The target is a carrier domain-containing protein from the bacterial candidate phyla, and the sequence used here may be just one domain of it. The binder is a nanobody (VHH) of 122 residues.

Target sequence: MNKIDPEIFNRLRQLITDLTGNDIEEVIPDADLEEDLGLDLDVDIARLVDQINKEFEIELSEKAVYKELTEEAHATIAELAKLVYDEYELG

Starting nanobody: QVQLVESGGGLVQAGASLRLSCAASGSTDIIYILDAGWYRQAPGKQRELVAAIDALGGTTNYADSVKGRFTISRDRAKNMVYLQMNSLKPEDTAVYYCNFLLLGRTENEESWGQGTQVTVSS

This is the structural model for those sequences.
Amino acid sequence: MNKIDPEIFNRLRQLITDLTGNDIEEVIPDADLEEDLGLDLDVDIARLVDQINKEFEIELSEKAVYKELTEEAHATIAELAKLVYDEYELG
Amino acid sequence: QVQLVESGGGLVQAGASLRLSCAASGSTDIIYILDAGWYRQAPGKQRELVAAIDALGGTTNYADSVKGRFTISRDRAKNMVYLQMNSLKPEDTAVYYCNFLLLGRTENEESWGQGTQVTVSS
């Protein structure tokens, strides 16, 4: 998977940094949203998706994002960015 | 500008092993290595892919001529990519180049190393 738009990715990194209080250096493609960045997807998913939708002017489904992130062995920034990128391109 | 620096080349006998390393340095705008590869070029021949690794997916790809003998790997924490070359043959003699696709702040950047010579004598 070679398609990461750096503009979209870096905007998402800043959003996650602001949301979690992590250093931006910690918000890298392989970082796990829960294990590395301290999000609790059961608690934070609604706020996360709402803020993403506002930042990128898109309409991600909270349920769909939760499903995609929890069905993978690794709920990473890269996986989240892919979801954002795919929806951003459709919009 | 990002500079890629290869190391680990040299003159060895057939059957020996070498490990090539590639490091990125220079620019503070580079966040992450997306893809990496090793290429080689013998005199009078075109540059050919030897091994590639997709850093996001962890998928590796090898030229048929090196499968089973060469292994590409990465150390993400150190921003290093390696090529372990075992059972070297005279036919492996070439200049080896590393190539990174790098995630930047506004656009991805492709960068190449200057090359390291590998010479395998019989």
């Amino acid at each position: 998977m070679n398609k990461i738009d750096p503009e979209i990715f870096n905007r998402l990194r800043q959003l996650i940094t602001d949301l979690t209080g992590n250093d931006i250096e910690e918000v890298i493609p392989d970082a796990d949203l829960e294990e590395d960045l301290g999000l609790d997807l059961d608690v934070d998913i609604a706020r996360l998706v709402d803020q993403i939708n506002k930042e990128f002017e898109i309409e991600l489904s909270e349920k769909a994002v939760y499903k995609e992130l929890t069905e993978e062995a690794h709920a990473t920034i890269a996986e989240l960015a892919k979801l954002v990128y795919d929806e951003y391109e459709l919009g | 500008q990002v500079q890629l620096v290869e190391s680990g080349g040299g003159l060895v006998q057939a059957g020996a092993s070498l490990r090539l390393s590639c490091a990125a340095s220079g620019s503070t705008d580079i966040i992450y290595i997306l893809d990496a590869g090793w290429y080689r070029q013998a005199p009078g021949k075109q540059r050919e892919l030897v091994a590639a690794i997709d850093a996001l997916g962890g998928t590796t790809n090898y030229a048929d001529s090196v499968k089973g003998r060469f292994t590409i790997s990465r150390d993400r924490a150190k921003n290093m990519v390696y090529l372990q070359m075992n059972s070297l043959k005279p036919e492996d003699t070439a200049v080896y180049y590393c190539n990174f696709l790098l995630l930047g702040r506004t656009e991805n950047e492709e960068s190449w190393g200057q090359g390291t010579q590998v010479t395998v004598s019989s």

The site combines the target's helical residues P6, F9, A78, E79 and K82 with its loop residues M1, N2, K3, I4, P29, D30 and E72. Numbering runs sequentially along each chain and follows no antibody scheme.

Every structure and outcome here is computed, and no affinity has been measured. Each mutant is compared with the reference, the best design up to that point. The first reference is the starting nanobody, which has no reliable placement on the target.

## Mutant 1: L103->Q + E107->M

With L103->Q + E107->M introduced in CDR3, the binder's predicted affinity for the target falls. One swap turns a hydrophobic side chain polar, and the other removes a negative charge. Neither design docks convincingly, so contacts cannot explain the loss, and neither swap can be singled out. The reference stays.

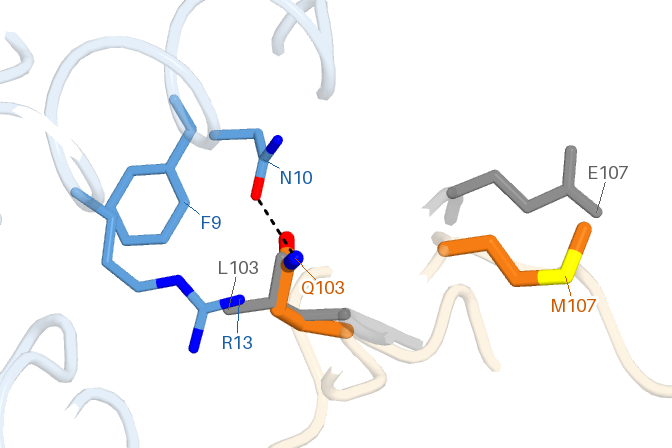
L103->Q + E107->M near target F9, N10 and R13, with the old binder laid onto the new pose; old side chains are gray, new ones orange and target residues blue. Each close-up shows one of several predicted models, with close polar atoms joined by dashes; the text goes by what most predictions agree on, which may be fewer bonds.

## Mutant 2: L103->N

The L103->N mutant's modelled grip on the target is looser than before. Asparagine is close to leucine in size but ends in a polar amide, which suggests that this CDR3 position benefits from leucine's hydrocarbon surface. The pose is still too uncertain to name a partner, and L103 is kept.

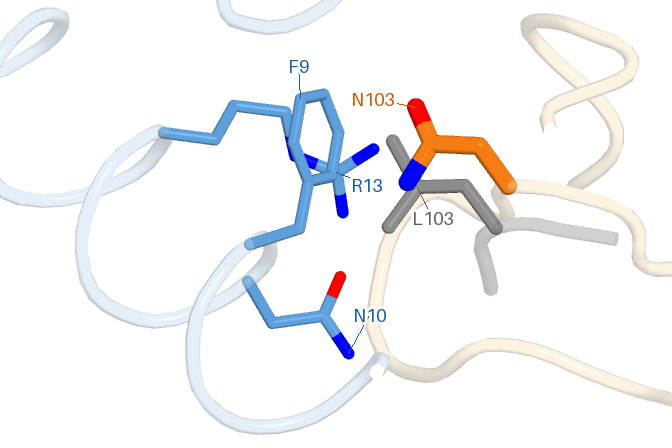
L103->N near target F9, N10 and R13, with the old binder laid onto the new pose.

## Mutant 3: I31->S

Bearing I31->S in CDR1, the binder is predicted to bind with about the same strength. A branched hydrophobic side chain gives way to a small hydroxyl-bearing one, but with both designs unsettled on the target, this says little about the position's role. The swap is not adopted.

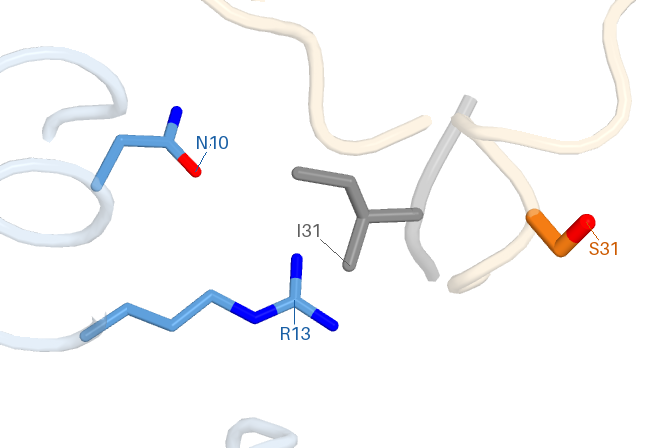
I31->S beside target N10 and R13.

## Mutant 4: Y32->K + L56->S

The computed effect of Y32->K + L56->S on binding is detrimental. CDR1 trades an aromatic ring for a flexible, charged chain, while CDR2 trades leucine for a small polar residue. Lost hydrophobic surface could matter at either place, but there is no dependable pose to test that against. Both swaps are dropped.

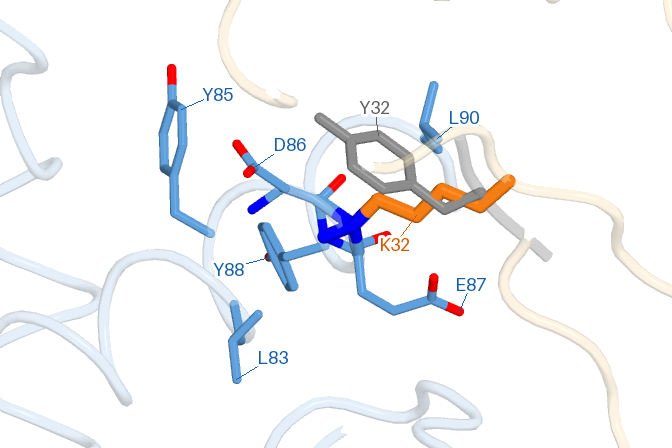
Y32->K near target residues including Y85, D86, E87 and Y88, with the old binder laid onto the new pose.

## Mutant 5: L103->A

L103->A, when placed in the reference, shifts predicted binding unfavorably, and the pose remains unresolved. Alanine is nonpolar but offers only a methyl group. Taken with the asparagine result, this suggests that binder position 103 needs size as well as hydrophobicity. Leucine stays.

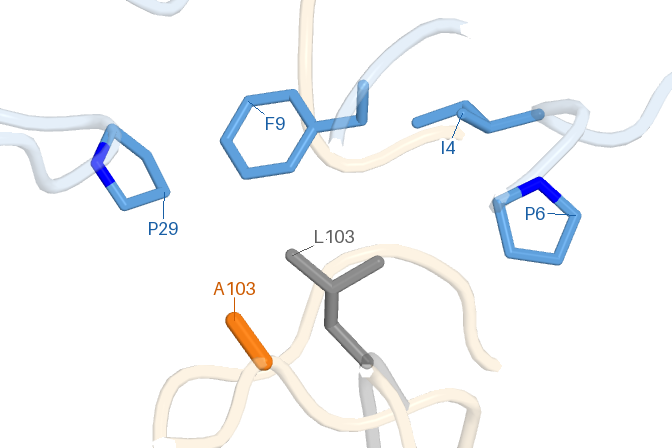
L103->A near target I4, P6, F9 and P29.

## Mutant 6: G57->K

With G57->K introduced in CDR2, predicted affinity rises. The binder now settles into a definable pose, yet K57 itself makes no lasting contact with the target, so the benefit is probably indirect. Replacing glycine may restrict the loop's flexibility, or the positive charge may suit a target rich in acidic residues. This mutant becomes the reference.

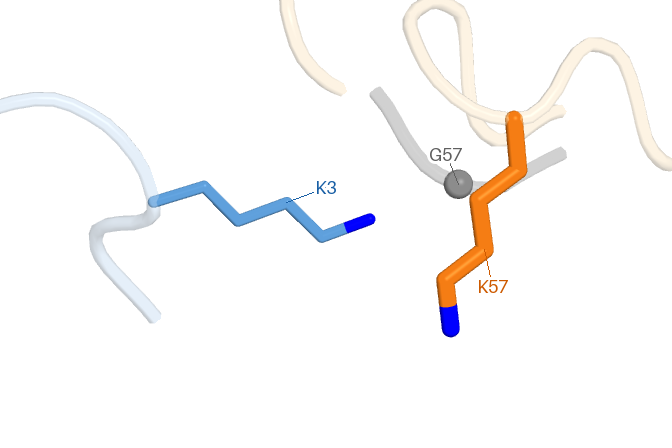
G57->K near target K3.

## Mutant 7: N108->Q

The N108->Q mutant is expected to hold the target more loosely than the reference does. In CDR3, N108 hydrogen-bonds to the backbone of target I4 and rests against target P6. With glutamine, the pose becomes uncertain. The amide is the same but sits one methylene farther out, so the bond probably depends on asparagine's exact reach. N108 is retained.

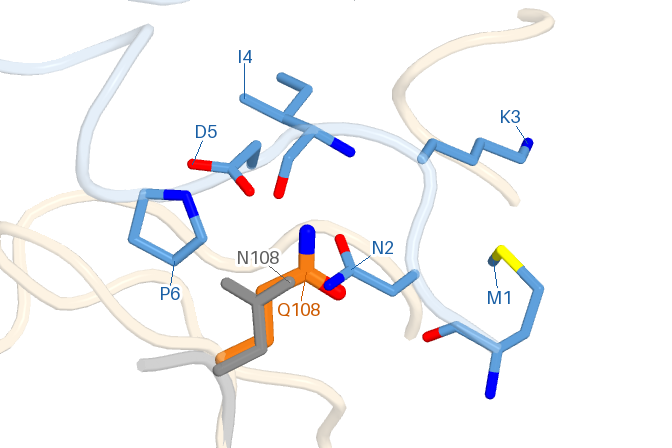
N108->Q laid onto the earlier design's pose, beside the target stretch from M1 to P6.

## Mutant 8: L56->W + N108->F

Bearing L56->W + N108->F, the binder is predicted to bind far less strongly. In the reference, L56 nestles against target I4, P29 and A78, while N108 bonds to the I4 backbone and touches P6. The mutant has no trustworthy pose. Tryptophan may be too large for leucine's space, and phenylalanine's ring cannot supply the hydrogen bond, but their shares of the loss cannot be separated. Neither is kept.

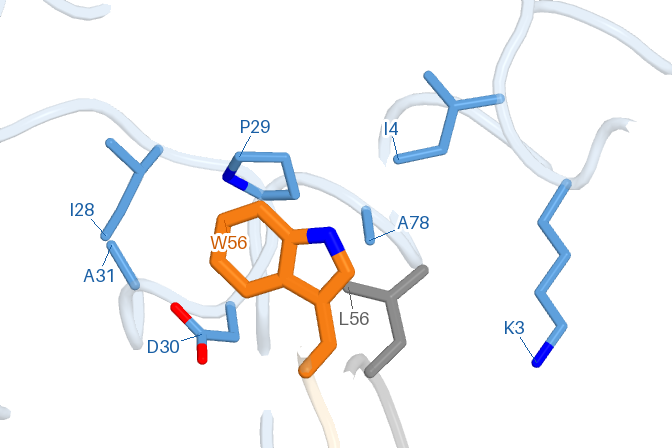
L56->W laid onto the earlier design's pose, near target residues including I4, P29, D30 and A78.

## Mutant 9: G104->V

The modelled effect of G104->V on binding is unfavorable. G104, in CDR3, hydrogen-bonds through its backbone to target N10, and with valine the binder no longer has a clear placement. Valine has the same backbone groups, but branching so close to the main chain may disfavor the loop shape that presents them. The reference is unchanged.

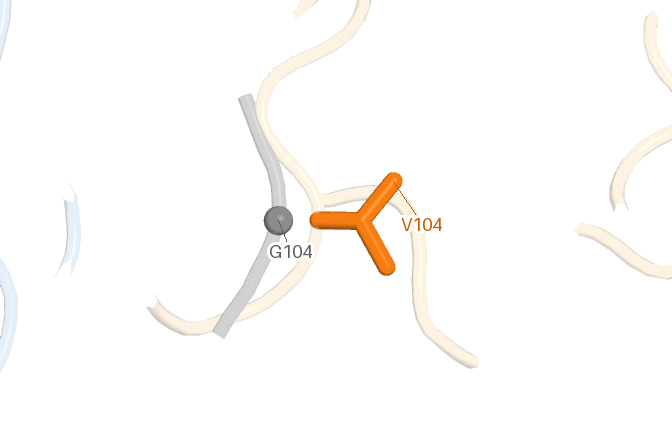
G104->V laid onto the earlier design's pose, with no target residue close enough to be drawn.

## Mutant 10: E107->S

E107->S, when placed in the reference, leaves predicted binding about where it was. Glutamate only grazes target P6, and serine does the same. This CDR3 position seems to lie at the rim of the interface, where neither the charge nor the length of glutamate is needed. With nothing gained, E107 stays.

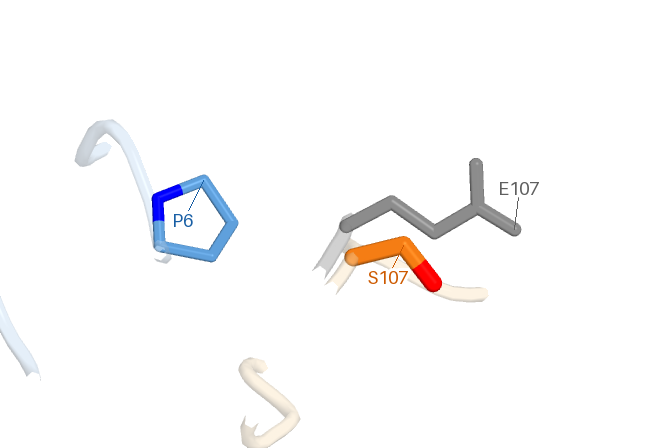
E107->S beside target P6.

## Mutant 11: G104->R

With G104->R introduced, computed affinity falls. The backbone hydrogen bond to target N10 disappears, and the arginine only brushes target R13, a residue of like charge.

The pose also shifts. Binder I31 picks up target E25, and binder L34 and L56 reach target F9. Meanwhile, L34 leaves target I4, binder L103 leaves target P6, and framework R74 loses its salt bridge to target D30. The new contacts apparently do not repay those losses, and the swap is dropped.

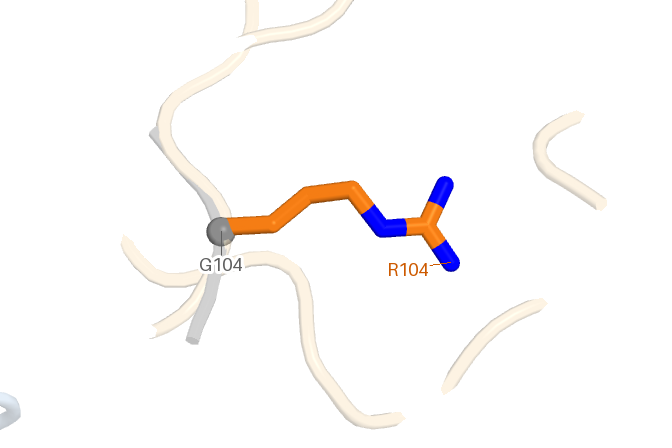
G104->R with the old binder laid onto the new pose and no target residue close enough to be drawn.

## Mutant 12: E107->I

The E107->I mutant's predicted grip is far looser than before, and its position on the target becomes unclear. Glutamate's faint touch on target P6 does not explain so large a loss. Since serine is tolerated, the cause is more likely isoleucine itself, whose branched hydrophobic side chain may alter how CDR3 folds. The reference stands.

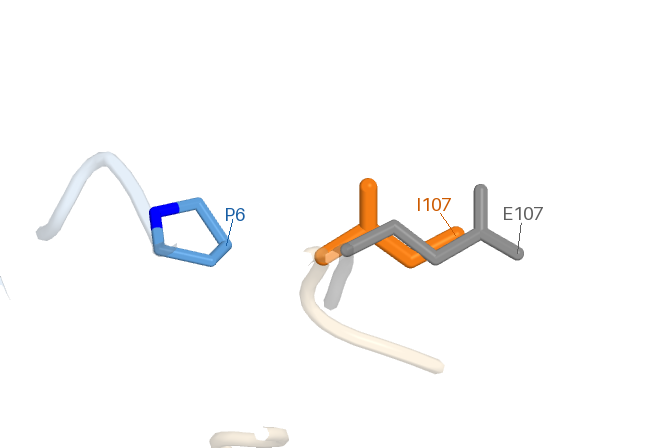
E107->I laid onto the earlier design's pose, beside target P6.

## Mutant 13: T106->P

Bearing T106->P, the binder is expected to bind much more weakly. T106 only skims target P6, yet the mutant loses its defined pose. Proline restricts backbone rotation and removes an amide hydrogen, so it plausibly distorts the stretch of CDR3 between the residues that bond to target N10 and I4. Threonine is kept.

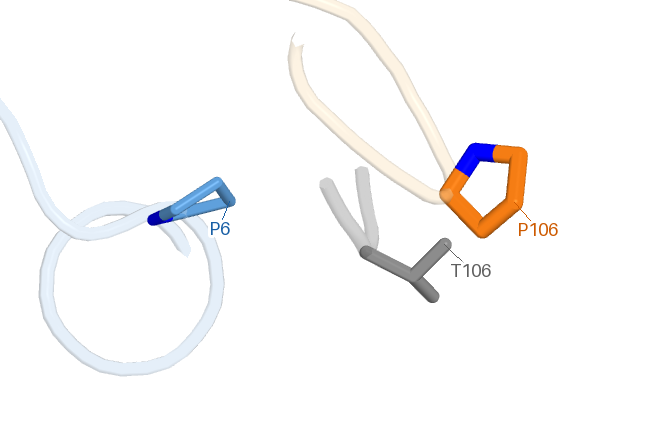
T106->P laid onto the earlier design's pose, beside target P6.

## Mutant 14: I31->F

The predicted effect of I31->F on binding is strongly detrimental. I31 makes only glancing contact with target F9, N10 and R13, and with phenylalanine no reliable pose remains. Light contact need not mean spare room, and a rigid ring may crowd this surface. That fits the smaller serine being neutral, although serine was tested before the binder had a defined pose. I31 stays.

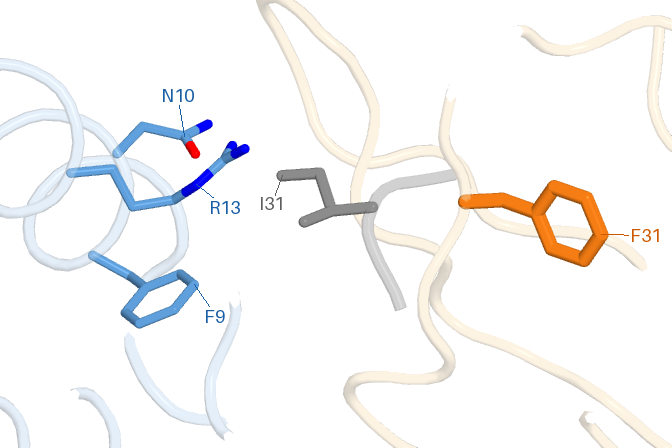
I31->F near target F9, N10 and R13.

## Mutant 15: G104->L + R105->S

G104->L + R105->S, when placed in the reference, shifts predicted binding favorably. Both old CDR3 residues hydrogen-bond through their backbones to target N10. Those bonds go, leaving L104 lightly touching target P6 and S105 lightly touching P6 and N10.

The pose moves, and CDR1 finds new partners: I31 meets target P29, Y32 meets A78 and L34 meets N2. In exchange, Y32 leaves target I28, and CDR2's L56 leaves target I4 and P29. The gain probably comes from this reseating, given how little the new side chains touch. Evidently neither glycine at 104 nor the N10 bonds are indispensable. Neither swap is tested alone, so the credit belongs to the pair, which enters the reference.

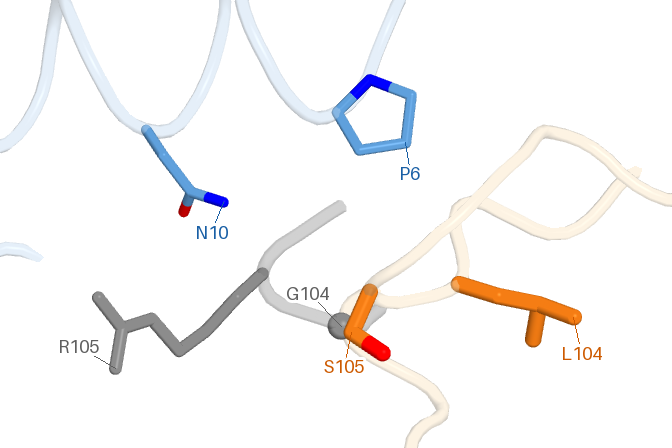
G104->L + R105->S beside target P6 and N10.

## Mutant 16: Y32->H

With Y32->H introduced in CDR1, modelled affinity falls. Y32 lies against target P29, D30 and A78 and hydrogen-bonds to D30. Histidine preserves the bond and the P29 contact but gives up the packing against D30 and A78. Binder L56 also slips off target K82 and back onto I4 and P29. Tyrosine's larger ring therefore seems to provide coverage that the hydrogen bond alone cannot replace. Y32 is retained.

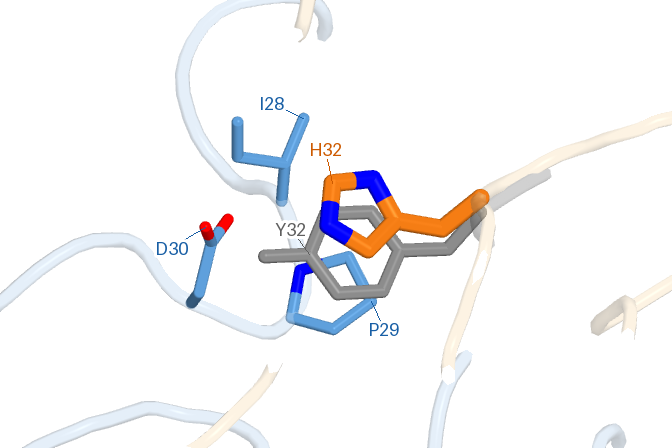
Y32->H near target I28, P29 and D30, with the old binder laid onto the new pose.

## Mutant 17: L56->V

The L56->V mutant's predicted grip is far tighter than before. L56 sits against target N2, A78 and K82; valine keeps N2 and K82 and exchanges A78 for E79. Shorter but still hydrophobic, it may let CDR2 fit more snugly against the helix carrying E79 and K82, though this small change in contacts does not fully explain so large a gain. The swap is kept.

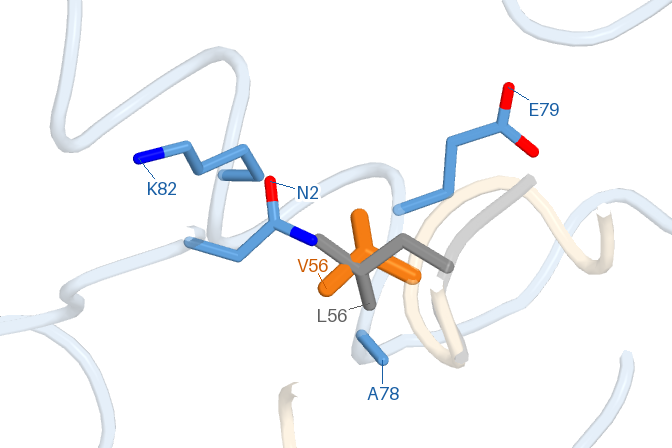
L56->V among target N2, A78, E79 and K82.

## What the target wants

The best design overall is mutant 17, which carries L56->V + G57->K + G104->L + R105->S. It is predicted to bind far better than the starting nanobody, and its interface is modelled with confidence.

Final nanobody: QVQLVESGGGLVQAGASLRLSCAASGSTDIIYILDAGWYRQAPGKQRELVAAIDAVKGTTNYADSVKGRFTISRDRAKNMVYLQMNSLKPEDTAVYYCNFLLLLSTENEESWGQGTQVTVSS

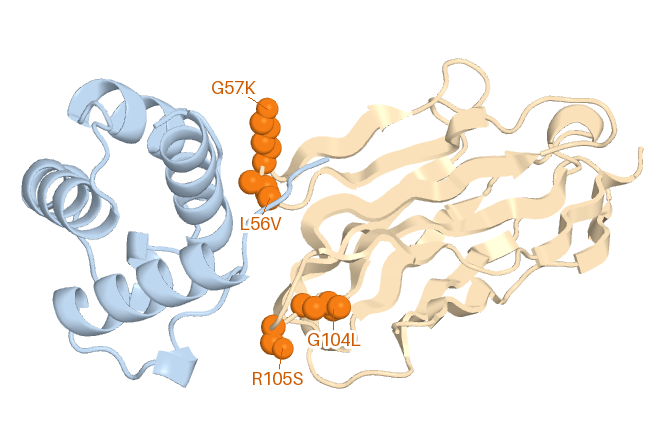
The whole final complex, with the target in pale blue, the binder in pale orange and side chains that differ from the start as orange spheres.

The predictions favor a binder that holds the target's N-terminal residues with both hydrogen bonds and packing. Binder D35 bonds to the backbone and side chain of target N2, D54 also bonds to N2, and N108 bonds to the I4 backbone while lying against K3. Around them, binder L34 covers target N2 and I4, L101 covers M1 through K3, and E110 rests against M1. Of these binder positions only 108 is varied, and it favors the short amide of asparagine.

The neighboring surface favors hydrophobic side chains of moderate size: binder L103 against target P6 and F9, I31 against F9 and P29, and the compact V56 against N2, E79 and K82. Tyrosine at binder position 32 spans target P29, D30 and A78 and bonds to D30. That aspartate also forms salt bridges with framework R74 and R76, suggesting that positive charge belongs there, though neither arginine is varied. K57 and the L104 and S105 pair appear to help indirectly.

The models argue against shrinking L103 or making it polar, lengthening N108, placing phenylalanine at 31 or histidine at 32, and putting valine or arginine alone at 104. They also disfavor proline at 106 and isoleucine at 107, where swaps carry a large predicted cost even though the original residues scarcely reach the target.